Designing a minibinder for the regulatory protein RecX

The surface of RecX that this binder covers is mostly helical and rich in arginine and lysine, with aromatic, aliphatic and polar side chains among them. The target comes from Eubacteriales, and the binder is a 72-residue miniprotein that meets it with two helices. Every structure and outcome here is a model's prediction, plausible but untested by experiment.

Target sequence: MPELKQVKDRCYRLLAYRSRTVHEMKTRLEKAGFSESVIEAVLAQLTEQRLLDDESFARDWIKRRLATKPVGVRYLWAELLQKGINREIIADELRIYDEDCEYEAAMRLAYGKMNRGTKVKWHRIAGLLSRRGFSGSVINKVYRTIVEDGRFDIS

Starting binder: SKEKEKIKKEIKELIKIVLEELDELEDAEDKEMKKAKKAGDKKKIKEVDNKYDAKEAPLEDILWALMALLEQ

Predicted complex (target, then binder):
Amino acid sequence: MPELKQVKDRCYRLLAYRSRTVHEMKTRLEKAGFSESVIEAVLAQLTEQRLLDDESFARDWIKRRLATKPVGVRYLWAELLQKGINREIIADELRIYDEDCEYEAAMRLAYGKMNRGTKVKWHRIAGLLSRRGFSGSVINKVYRTIVEDGRFDIS
Amino acid sequence: SKEKEKIKKEIKELIKIVLEELDELEDAEDKEMKKAKKAGDKKKIKEVDNKYDAKEAPLEDILWALMALLEQ
């Protein structure tokens, strides 16, 4: 069927550029004007072939995000939800990003904002951590660690 | 309900827009930061950091307001 081949070819070109979620692929095919029945058939095929794989996408996204710019669990949740990934998949993939991992990321971000020998305005750092989606418990632990460190003048 | 689902769909679309803007700011920050670090300019590094923190803060505040609405 000509439409089926056209949809597959479009998908292969898009996937050759980068990985995509099922939701993103569906949205792009809908915008291109393909019929819903053909779109769903092709998406099912690509998923069975593991060419679309939302679990792998989420796992790779989390890994890449943690390597580039530290964010908390709530921020990662918001990003993956926006990608249209199923909530159960998001919850499963975020289970391994525990409080210790979140704490380590928060520490990297907080210490990157501090200079030895200058006053640290804690409310600014706490606000930044909160906006980056770190939990209150993690933020409090960061505060305690910086105070115990003793190398910074904290206000 | 039909109205509740329509509202949630609109909130998700707004979240998408905010996250896309934050991604664009992050890309712009990375570009400026790489240039500043390559030059060894410690003052510029702090200026880039503060500049993008200020640009991101209101969008991040909006993000969390939208996420809170979605959870209701």
């Amino acid at each position: 069927m000509p439409e089926l081949k056209q949809v597959k070819d479009r998908c292969y070109r898009l996937l050759a550029y980068r990985s995509r979620t099922v939701h993103e692929m569906k949205t792009r095919l809908e915008k291109a004007g393909f019929s819903e029945s053909v779109i769903e058939a092709v998406l099912a095929q690509l998923t069975e072939q593991r060419l679309l794989d939302d679990e792998s996408f989420a796992r790779d996204w989390i890994k890449r995000r943690l390597a580039t710019k530290p964010v908390g669990v709530r921020y990662l949740w918001a990003e993956l939800l926006q990608k249209g990934i199923n909530r159960e998949i998001i919850a499963d993939e975020l289970r391994i990003y525990d409080e210790d991992c979140e704490y380590e990321a928060a520490m990297r971000l907080a210490y990157g904002k501090m200079n030895r020998g200058t006053k640290v305005k804690w409310h600014r750092i706490a606000g930044l951590l909160s906006r980056r989606g770190f939990s209150g418990s993690v933020i409090n632990k960061v505060y305690r660690t910086i105070v115990e460190d003793g190398r910074f003048d904290i206000s | 309900s039909k109205e509740k689902e329509k509202i949630k769909k609109e909130i998700k679309e707004l979240i998408k827009i905010v996250l896309e803007e934050l991604d664009e700011l992050e890309d712009a920050e990375d570009k400026e930061m790489k240039k500043a670090k390559k030059a060894g300019d410690k003052k510029k590094i702090k200026e880039v950091d503060n500049k993008y923190d200020a640009k991101e803060a209101p969008l991040e505040d909006i993000l969390w307001a939208l996420m809170a609405l979605l959870e209701q």

Each trial modifies the current lead, the best design so far, which is initially the starting binder. Substitutions always refer to the binder.

Trial 1 is W64->H. This second-helix tryptophan lies against the target's R74, Y75, R131 and G133 and hydrogen-bonds to the R131 backbone. Is the variant predicted to bind worse than the current lead?

Result: Yes, far worse. The model cannot place it reliably. Histidine is aromatic too, but probably too small and polar to fill the same space.

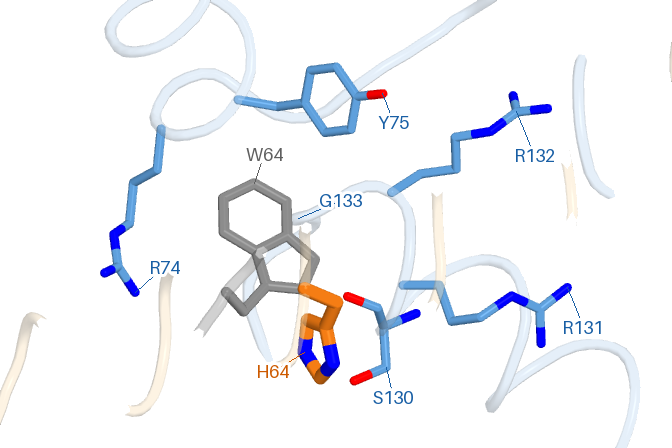
W64->H beside the target's R74, Y75, R131 and G133, with the old side chain gray, the new one orange and target residues blue. The close-ups each come from a single predicted structure, whose polar contacts are dashed; the description keeps to bonds found in a majority of the models.

Trial 2 is L22->I + D53->Q. In the first helix, L22 grazes the target's Y75; in the second, D53 forms salt bridges with the target's K113 and R132. Is the pair predicted to be beneficial, detrimental or neutral?

Result: Neutral. I22 still grazes Y75, while Q53 only brushes the target's K113, L128 and R131. The binder's E56 also loses its bridge to the target's K69. These charge pairs appear dispensable.

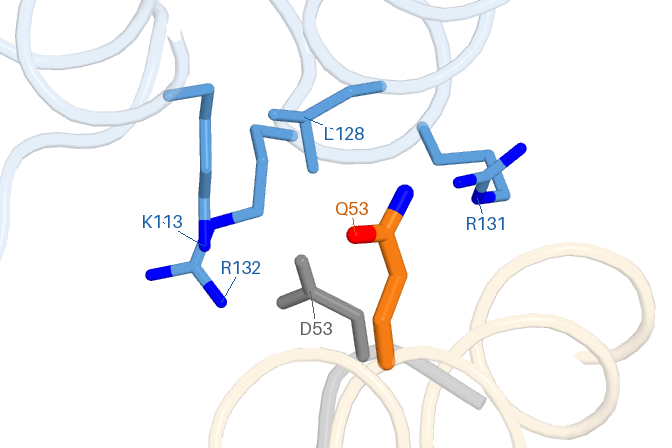
D53->Q near the target's K113, L128, R131 and R132.

Trial 3 is E56->Y, replacing a second-helix glutamate that bridges to the target's K69 and R132. Does it strengthen predicted binding?

Result: No, it matches the current lead. Tyrosine hardly reaches either partner. The binder's D53 loses its bridge to R132, while its D49 gains one to the target's R116. A surface this basic may simply offer alternative pairings.

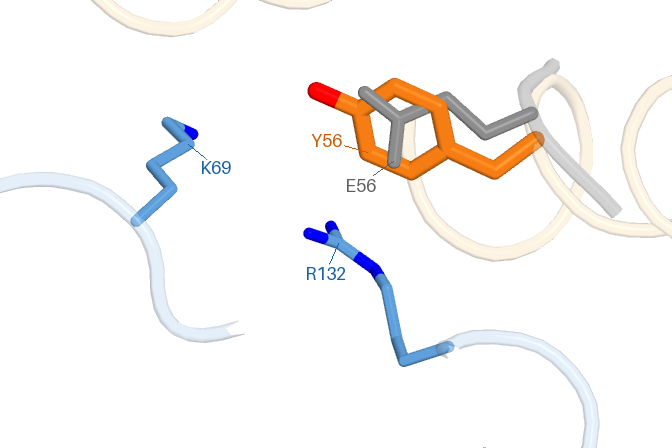
E56->Y with the target's K69 and R132.

Trial 4 is D61->N, at a second-helix aspartate in glancing contact with the target's R131. Is modelled binding any worse?

Result: No, it is equivalent. Asparagine keeps the light contact, and the binder's D53 again loses its bridge to the target's R132. A charge this peripheral seems to contribute little.

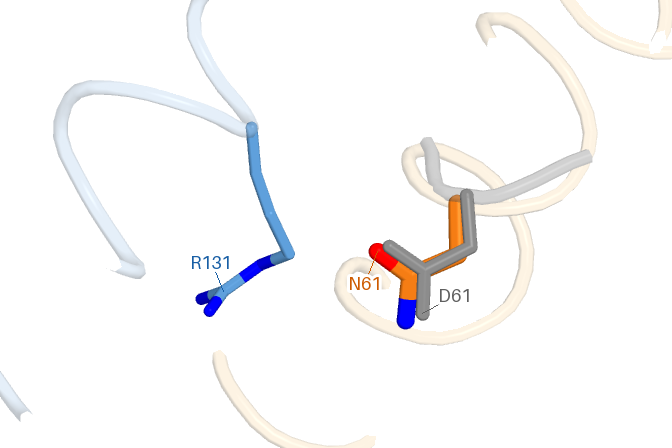
D61->N beside the target's R131.

Trial 5 is E60->I. This second-helix glutamate rests against the target's R131 and forms salt bridges with both R131 and R132. Does the model find the change helpful, harmful or neutral?

Result: Neutral. Isoleucine gives up the bridges but stays against R131. Exposed salt bridges often yield little because water competes for the charges, and nonpolar contact with the arginine may be enough.

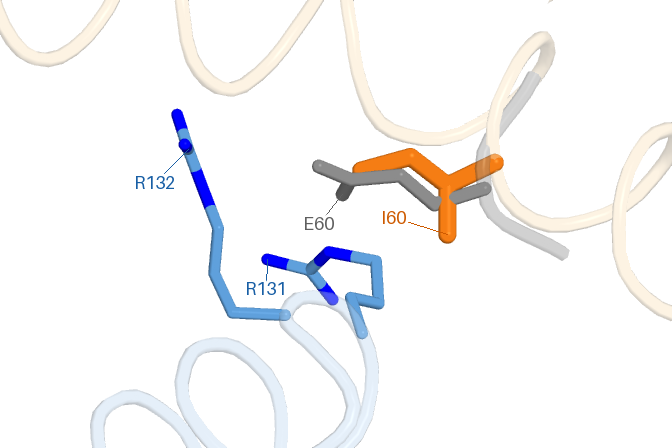
E60->I with the target's R131 and R132.

Trial 6 is W64->D, exchanging the ring that spans the target's R74, Y75, R131 and G133 for a short acid. Is stronger binding expected?

Result: No, predicted binding weakens sharply, and no dependable arrangement emerges. Despite the nearby arginines, negative charge apparently cannot replace a broad ring.

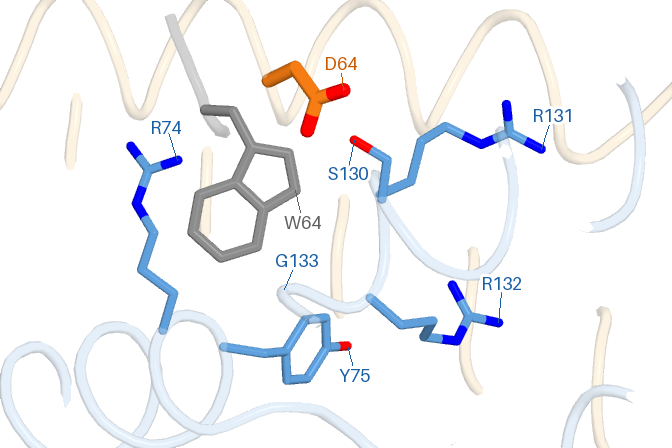
W64->D among the target's R74, Y75, R131 and G133.

Trial 7 is E56->M + W64->H. E56 pairs with the target's K69 and R132, and W64 occupies the site around R74, Y75 and R131. Does this variant fare worse in the prediction?

Result: Yes, much worse, and its placement is uncertain. W64->H did the same alone, so it is the likely cause, and methionine offers no evident rescue.

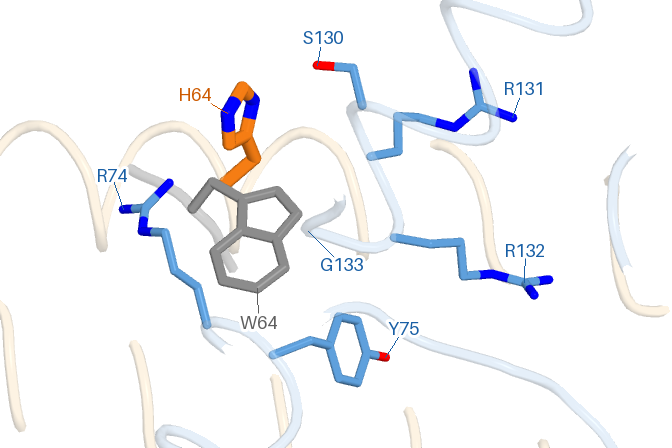
W64->H near the target's R74, Y75, R131 and G133.

Trial 8 is E26->Q + W64->T. In the first helix, E26 bridges to the target's R65 and leans on K69, while W64 holds the target's R131 backbone and neighboring residues. Which label fits the prediction: beneficial, detrimental or neutral?

Result: Detrimental. T64 retains only contact with R131, and Q26 skims the target's W61. The binder shifts, bringing its L19 against the target's A78 and pairing its D23 and D53 with the target's K83 and K69, respectively. Losing the ring probably hurts, though the two substitutions cannot be separated.

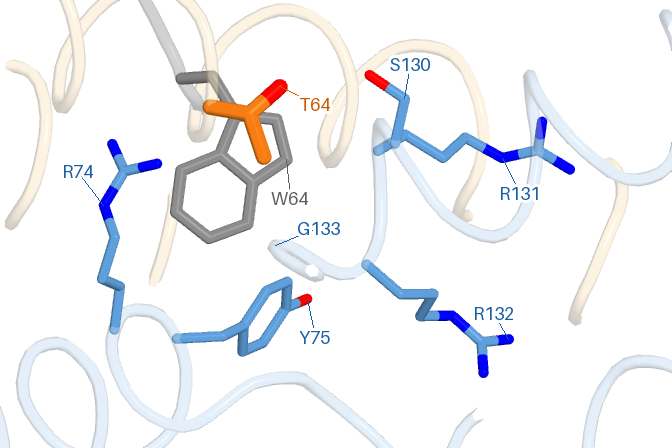
W64->T with the target's R74, Y75, R131 and G133.

Trial 9 is L19->F, at a first-helix leucine that sits against the target's E79 and Q82. Does it bring stronger modelled binding?

Result: Yes, predicted binding improves. Phenylalanine keeps both contacts and also reaches the target's Y75 and A78, so the larger ring probably covers nonpolar surface that leucine left open. L19->F is carried into the current lead.

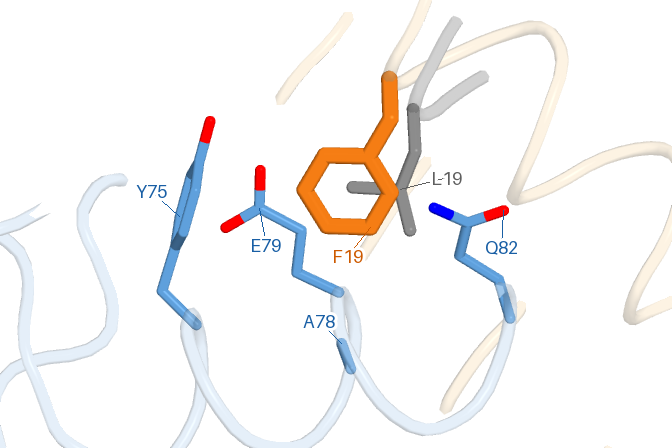
L19->F against the target's Y75, A78, E79 and Q82.

Trial 10 is E56->R, reversing the charge of a residue that now bridges only to the target's R132. Is the variant expected to bind worse?

Result: No, about equally well. Arginine sits near the positive K69 and R132 of the target without apparent cost. Together with the tyrosine result, this suggests a forgiving position, perhaps because water screens the charges.

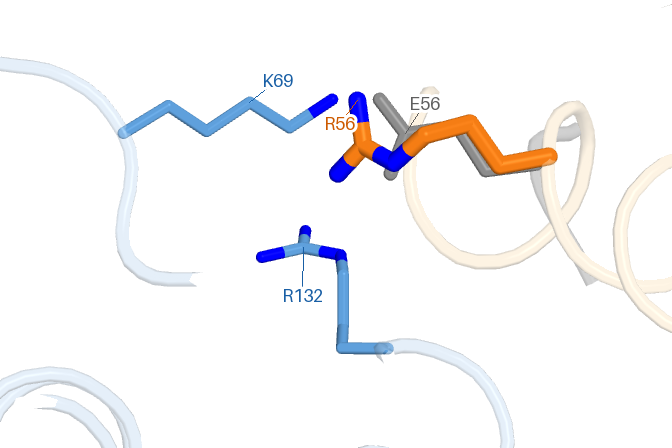
E56->R near the target's K69 and R132.

Trial 11 is E26->K + K46->F. E26 bridges to the target's R65 and touches K69, while K46, in the second helix, has no consistent partner. Is the computed effect beneficial, detrimental or neutral?

Result: Neutral. K26 approaches the like charges of the target's R64 and R65, but rests against R65 and hydrogen-bonds to T68. F46 just reaches the target's G112. The binder's D23 and E29 gain bridges to the target's K83 and K69, while its F19 and M67 lose contact with Y75 and A78, respectively. Gains and losses may cancel.

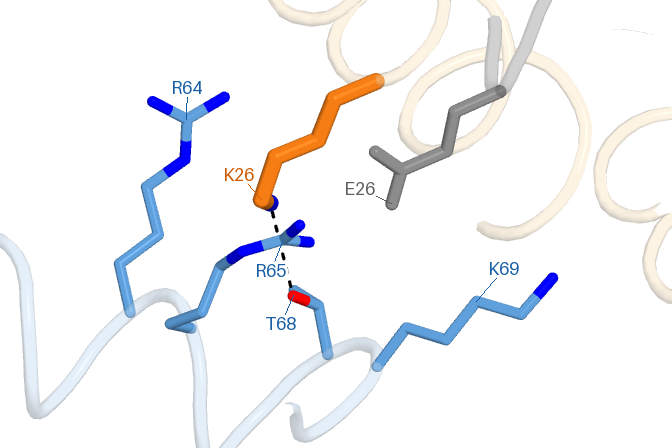
E26->K with the target's R64, R65, T68 and K69.

Trial 12 is K46->A + D49->S, both in the second helix. K46 makes no lasting contact, and D49 bridges to the target's K113. Does predicted binding get stronger?

Result: Yes, it does. A46 settles against the target's R116, and S49 hydrogen-bonds to K113. Smaller side chains may allow a closer fit, and removing a lysine may ease repulsion, but neither substitution is tested alone. Both join the current lead.

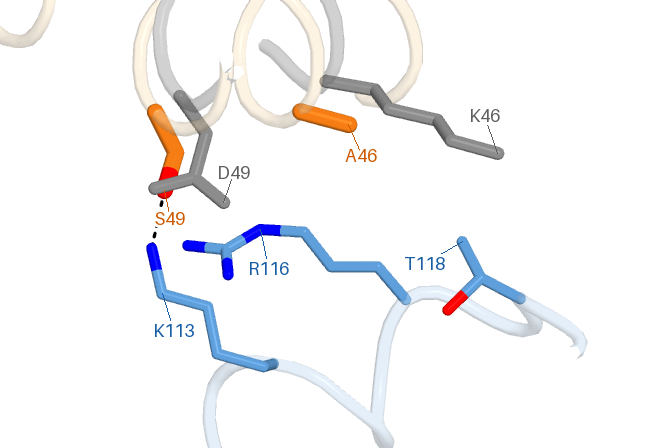
K46->A + D49->S near the target's K113, R116 and T118.

Trial 13 is K12->E + E26->N, both in the first helix. K12 lightly touches the target's Q82, and E26 bridges to R65. Is modelled binding worse than the current lead's?

Result: Yes, it is worse. E12 has no regular partner, and N26 hydrogen-bonds to the target's K69. The binder's I15 leaves the target's Q82, its D23 swaps R65 for K83, and its E29 and E56 gain bridges to K69. The first helix may sit less well, though neither substitution can be singled out.

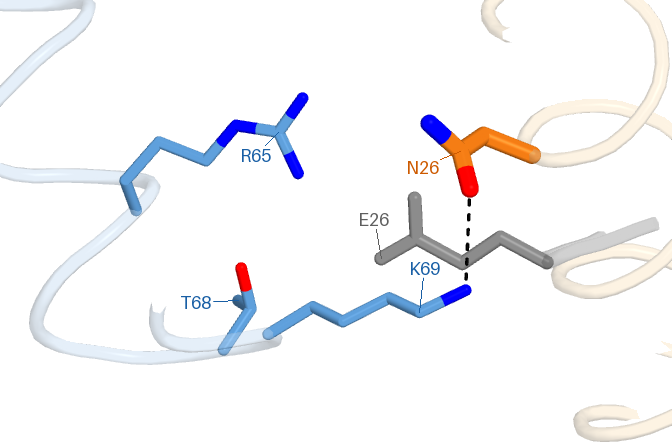
E26->N with the target's R65, T68 and K69.

Trial 14 is E21->Q, at a first-helix position with no persistent target contact. Is it predicted to help, hurt or make no difference?

Result: It makes essentially no difference. Glutamine also stays clear of the target, which probably explains why.

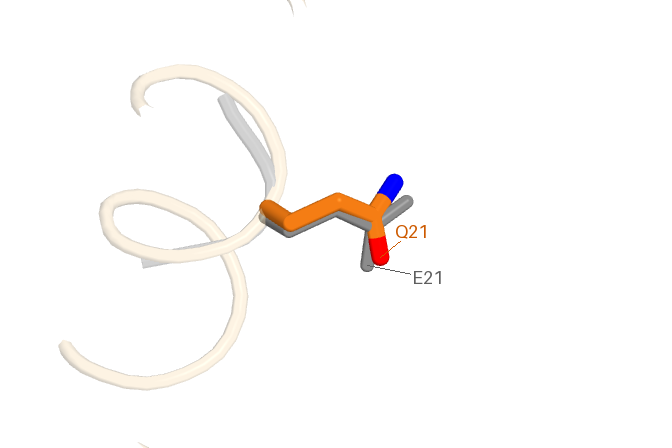
E21->Q, with no target residue close enough to be drawn.

Trial 15 is D23->W + A57->R. In the first helix, D23 bridges to the target's R65 but lies near the similarly charged E79; in the second, A57 touches the target's R131. Is binding expected to strengthen?

Result: No, the prediction matches the current lead. W23 lies against the target's W61, E79 and K83 and hydrogen-bonds to E79. R57 keeps contact with R131 but puts two positive charges together, and the binder's E56 gains a bridge to the target's K69. One substitution could be offsetting the other, or both could matter little.

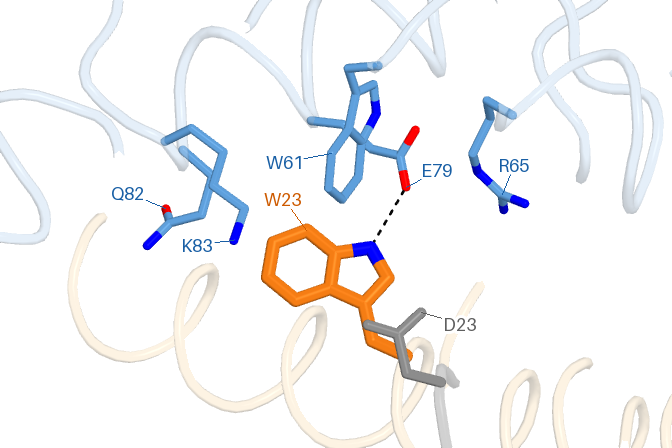
D23->W among the target's W61, R65, E79, Q82 and K83.

Trial 16 is F19->V + W64->E. F19 covers the target's Y75, A78, E79 and Q82, while W64 now touches A78 as well as R74, Y75, R131 and G133. Is predicted binding worse?

Result: Yes, by a wide margin, and the model finds no convincing complex. Losing two rings probably strips away much of the packing, though each one's share is unknown.

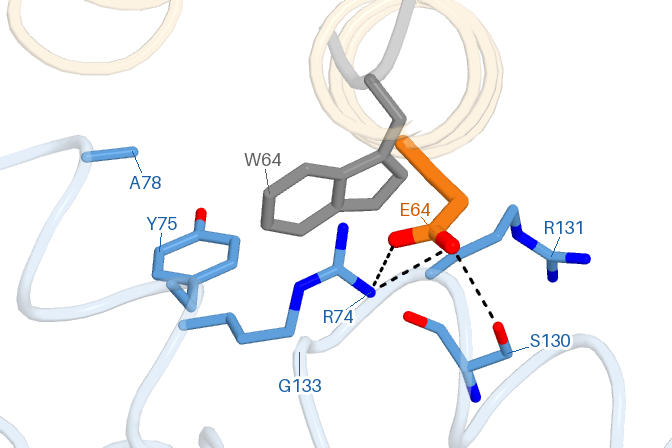
W64->E near the target's R74, Y75, A78, R131 and G133.

Trial 17 is W64->Q alone, changing the residue that contacts the target's R74, Y75, A78 and G133 and bonds to the R131 backbone. Is the modelled effect beneficial, detrimental or neutral?

Result: Strongly detrimental. Glutamine keeps the backbone bond, touches R131 and adds a hydrogen bond to R74. The binder's D61, L63 and M67 gain contacts with the target's R131, Y75 and R74, respectively. Since the backbone bond survives, the missing ingredient is most likely tryptophan's broad surface.

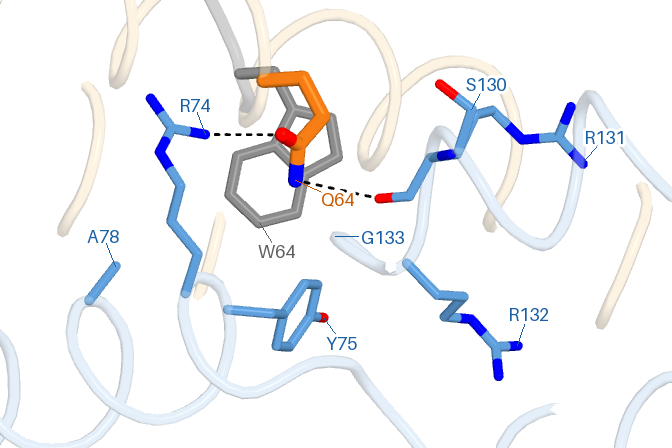
W64->Q with the target's R74, Y75, A78, R131 and G133.

Trial 18 is F19->G, removing the side chain that lies across the target's Y75, A78, E79 and Q82. Does it improve predicted binding?

Result: No, it weakens it greatly, leaving the binder's position in doubt. Glycine offers no side chain for packing and may also loosen the helix.

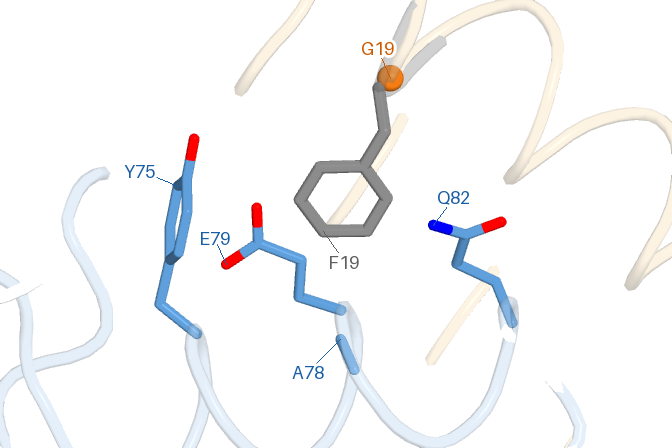
F19->G laid onto the earlier design's pose, beside the target's Y75, A78, E79 and Q82.

Trial 19 is D23->Y, replacing the aspartate that pairs with the target's R65 and sits close to E79. Is the variant computed to bind worse than the current lead?

Result: No, it is predicted to bind better. Tyrosine rests against the target's W61 and E79 and hydrogen-bonds to E79 and Q82. Added packing and relief from charge repulsion probably outweigh the lost bridge. Tryptophan made some similar contacts without a gain, but lacked the Q82 bond and came with A57->R. D23->Y is kept.

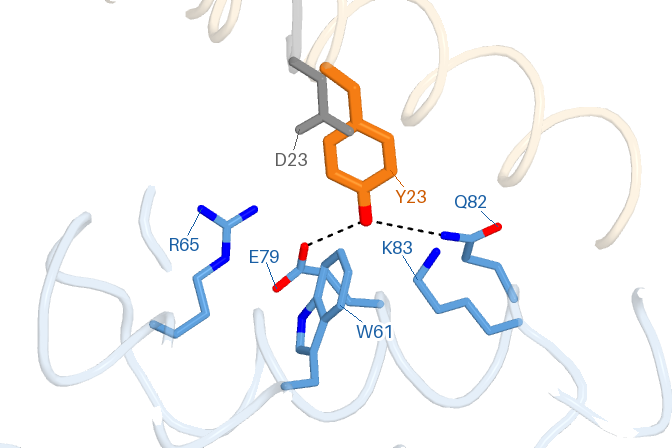
D23->Y among the target's W61, R65, E79, Q82 and K83.

The best design overall carries L19->F + D23->Y + K46->A + D49->S. It is predicted to bind far better than the starting binder, with a confidently modelled interface.

Final binder: SKEKEKIKKEIKELIKIVFEELYELEDAEDKEMKKAKKAGDKKKIAEVSNKYDAKEAPLEDILWALMALLEQ

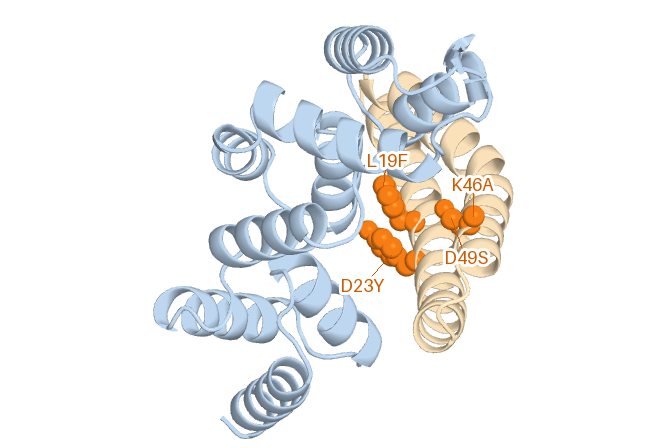
The whole final complex, with the target pale blue, the binder pale orange and side chains that differ from the start as orange spheres.

The predictions favor a binder anchored by aromatic side chains. Position 64 wants tryptophan, spanning the target's R74, Y75, R131 and G133. Position 19 favors phenylalanine over leucine against the target's Y75, A78, E79 and Q82. Position 23 favors tyrosine, which can both lie against the target's W61 and hydrogen-bond to E79 and Q82. Near the target's K113 and R116, alanine at binder position 46 and serine at 49 are favored as a pair.

The surrounding salt bridges look more negotiable: binder positions 53, 56 and 60 all give up an acid with little predicted effect. The model argues against smaller or more polar residues at 64, glycine at 19, and the combination K12->E + E26->N. Although this face of RecX is rich in positive charge, the predictions favor covering it with well-fitted rings over trading those rings for acids.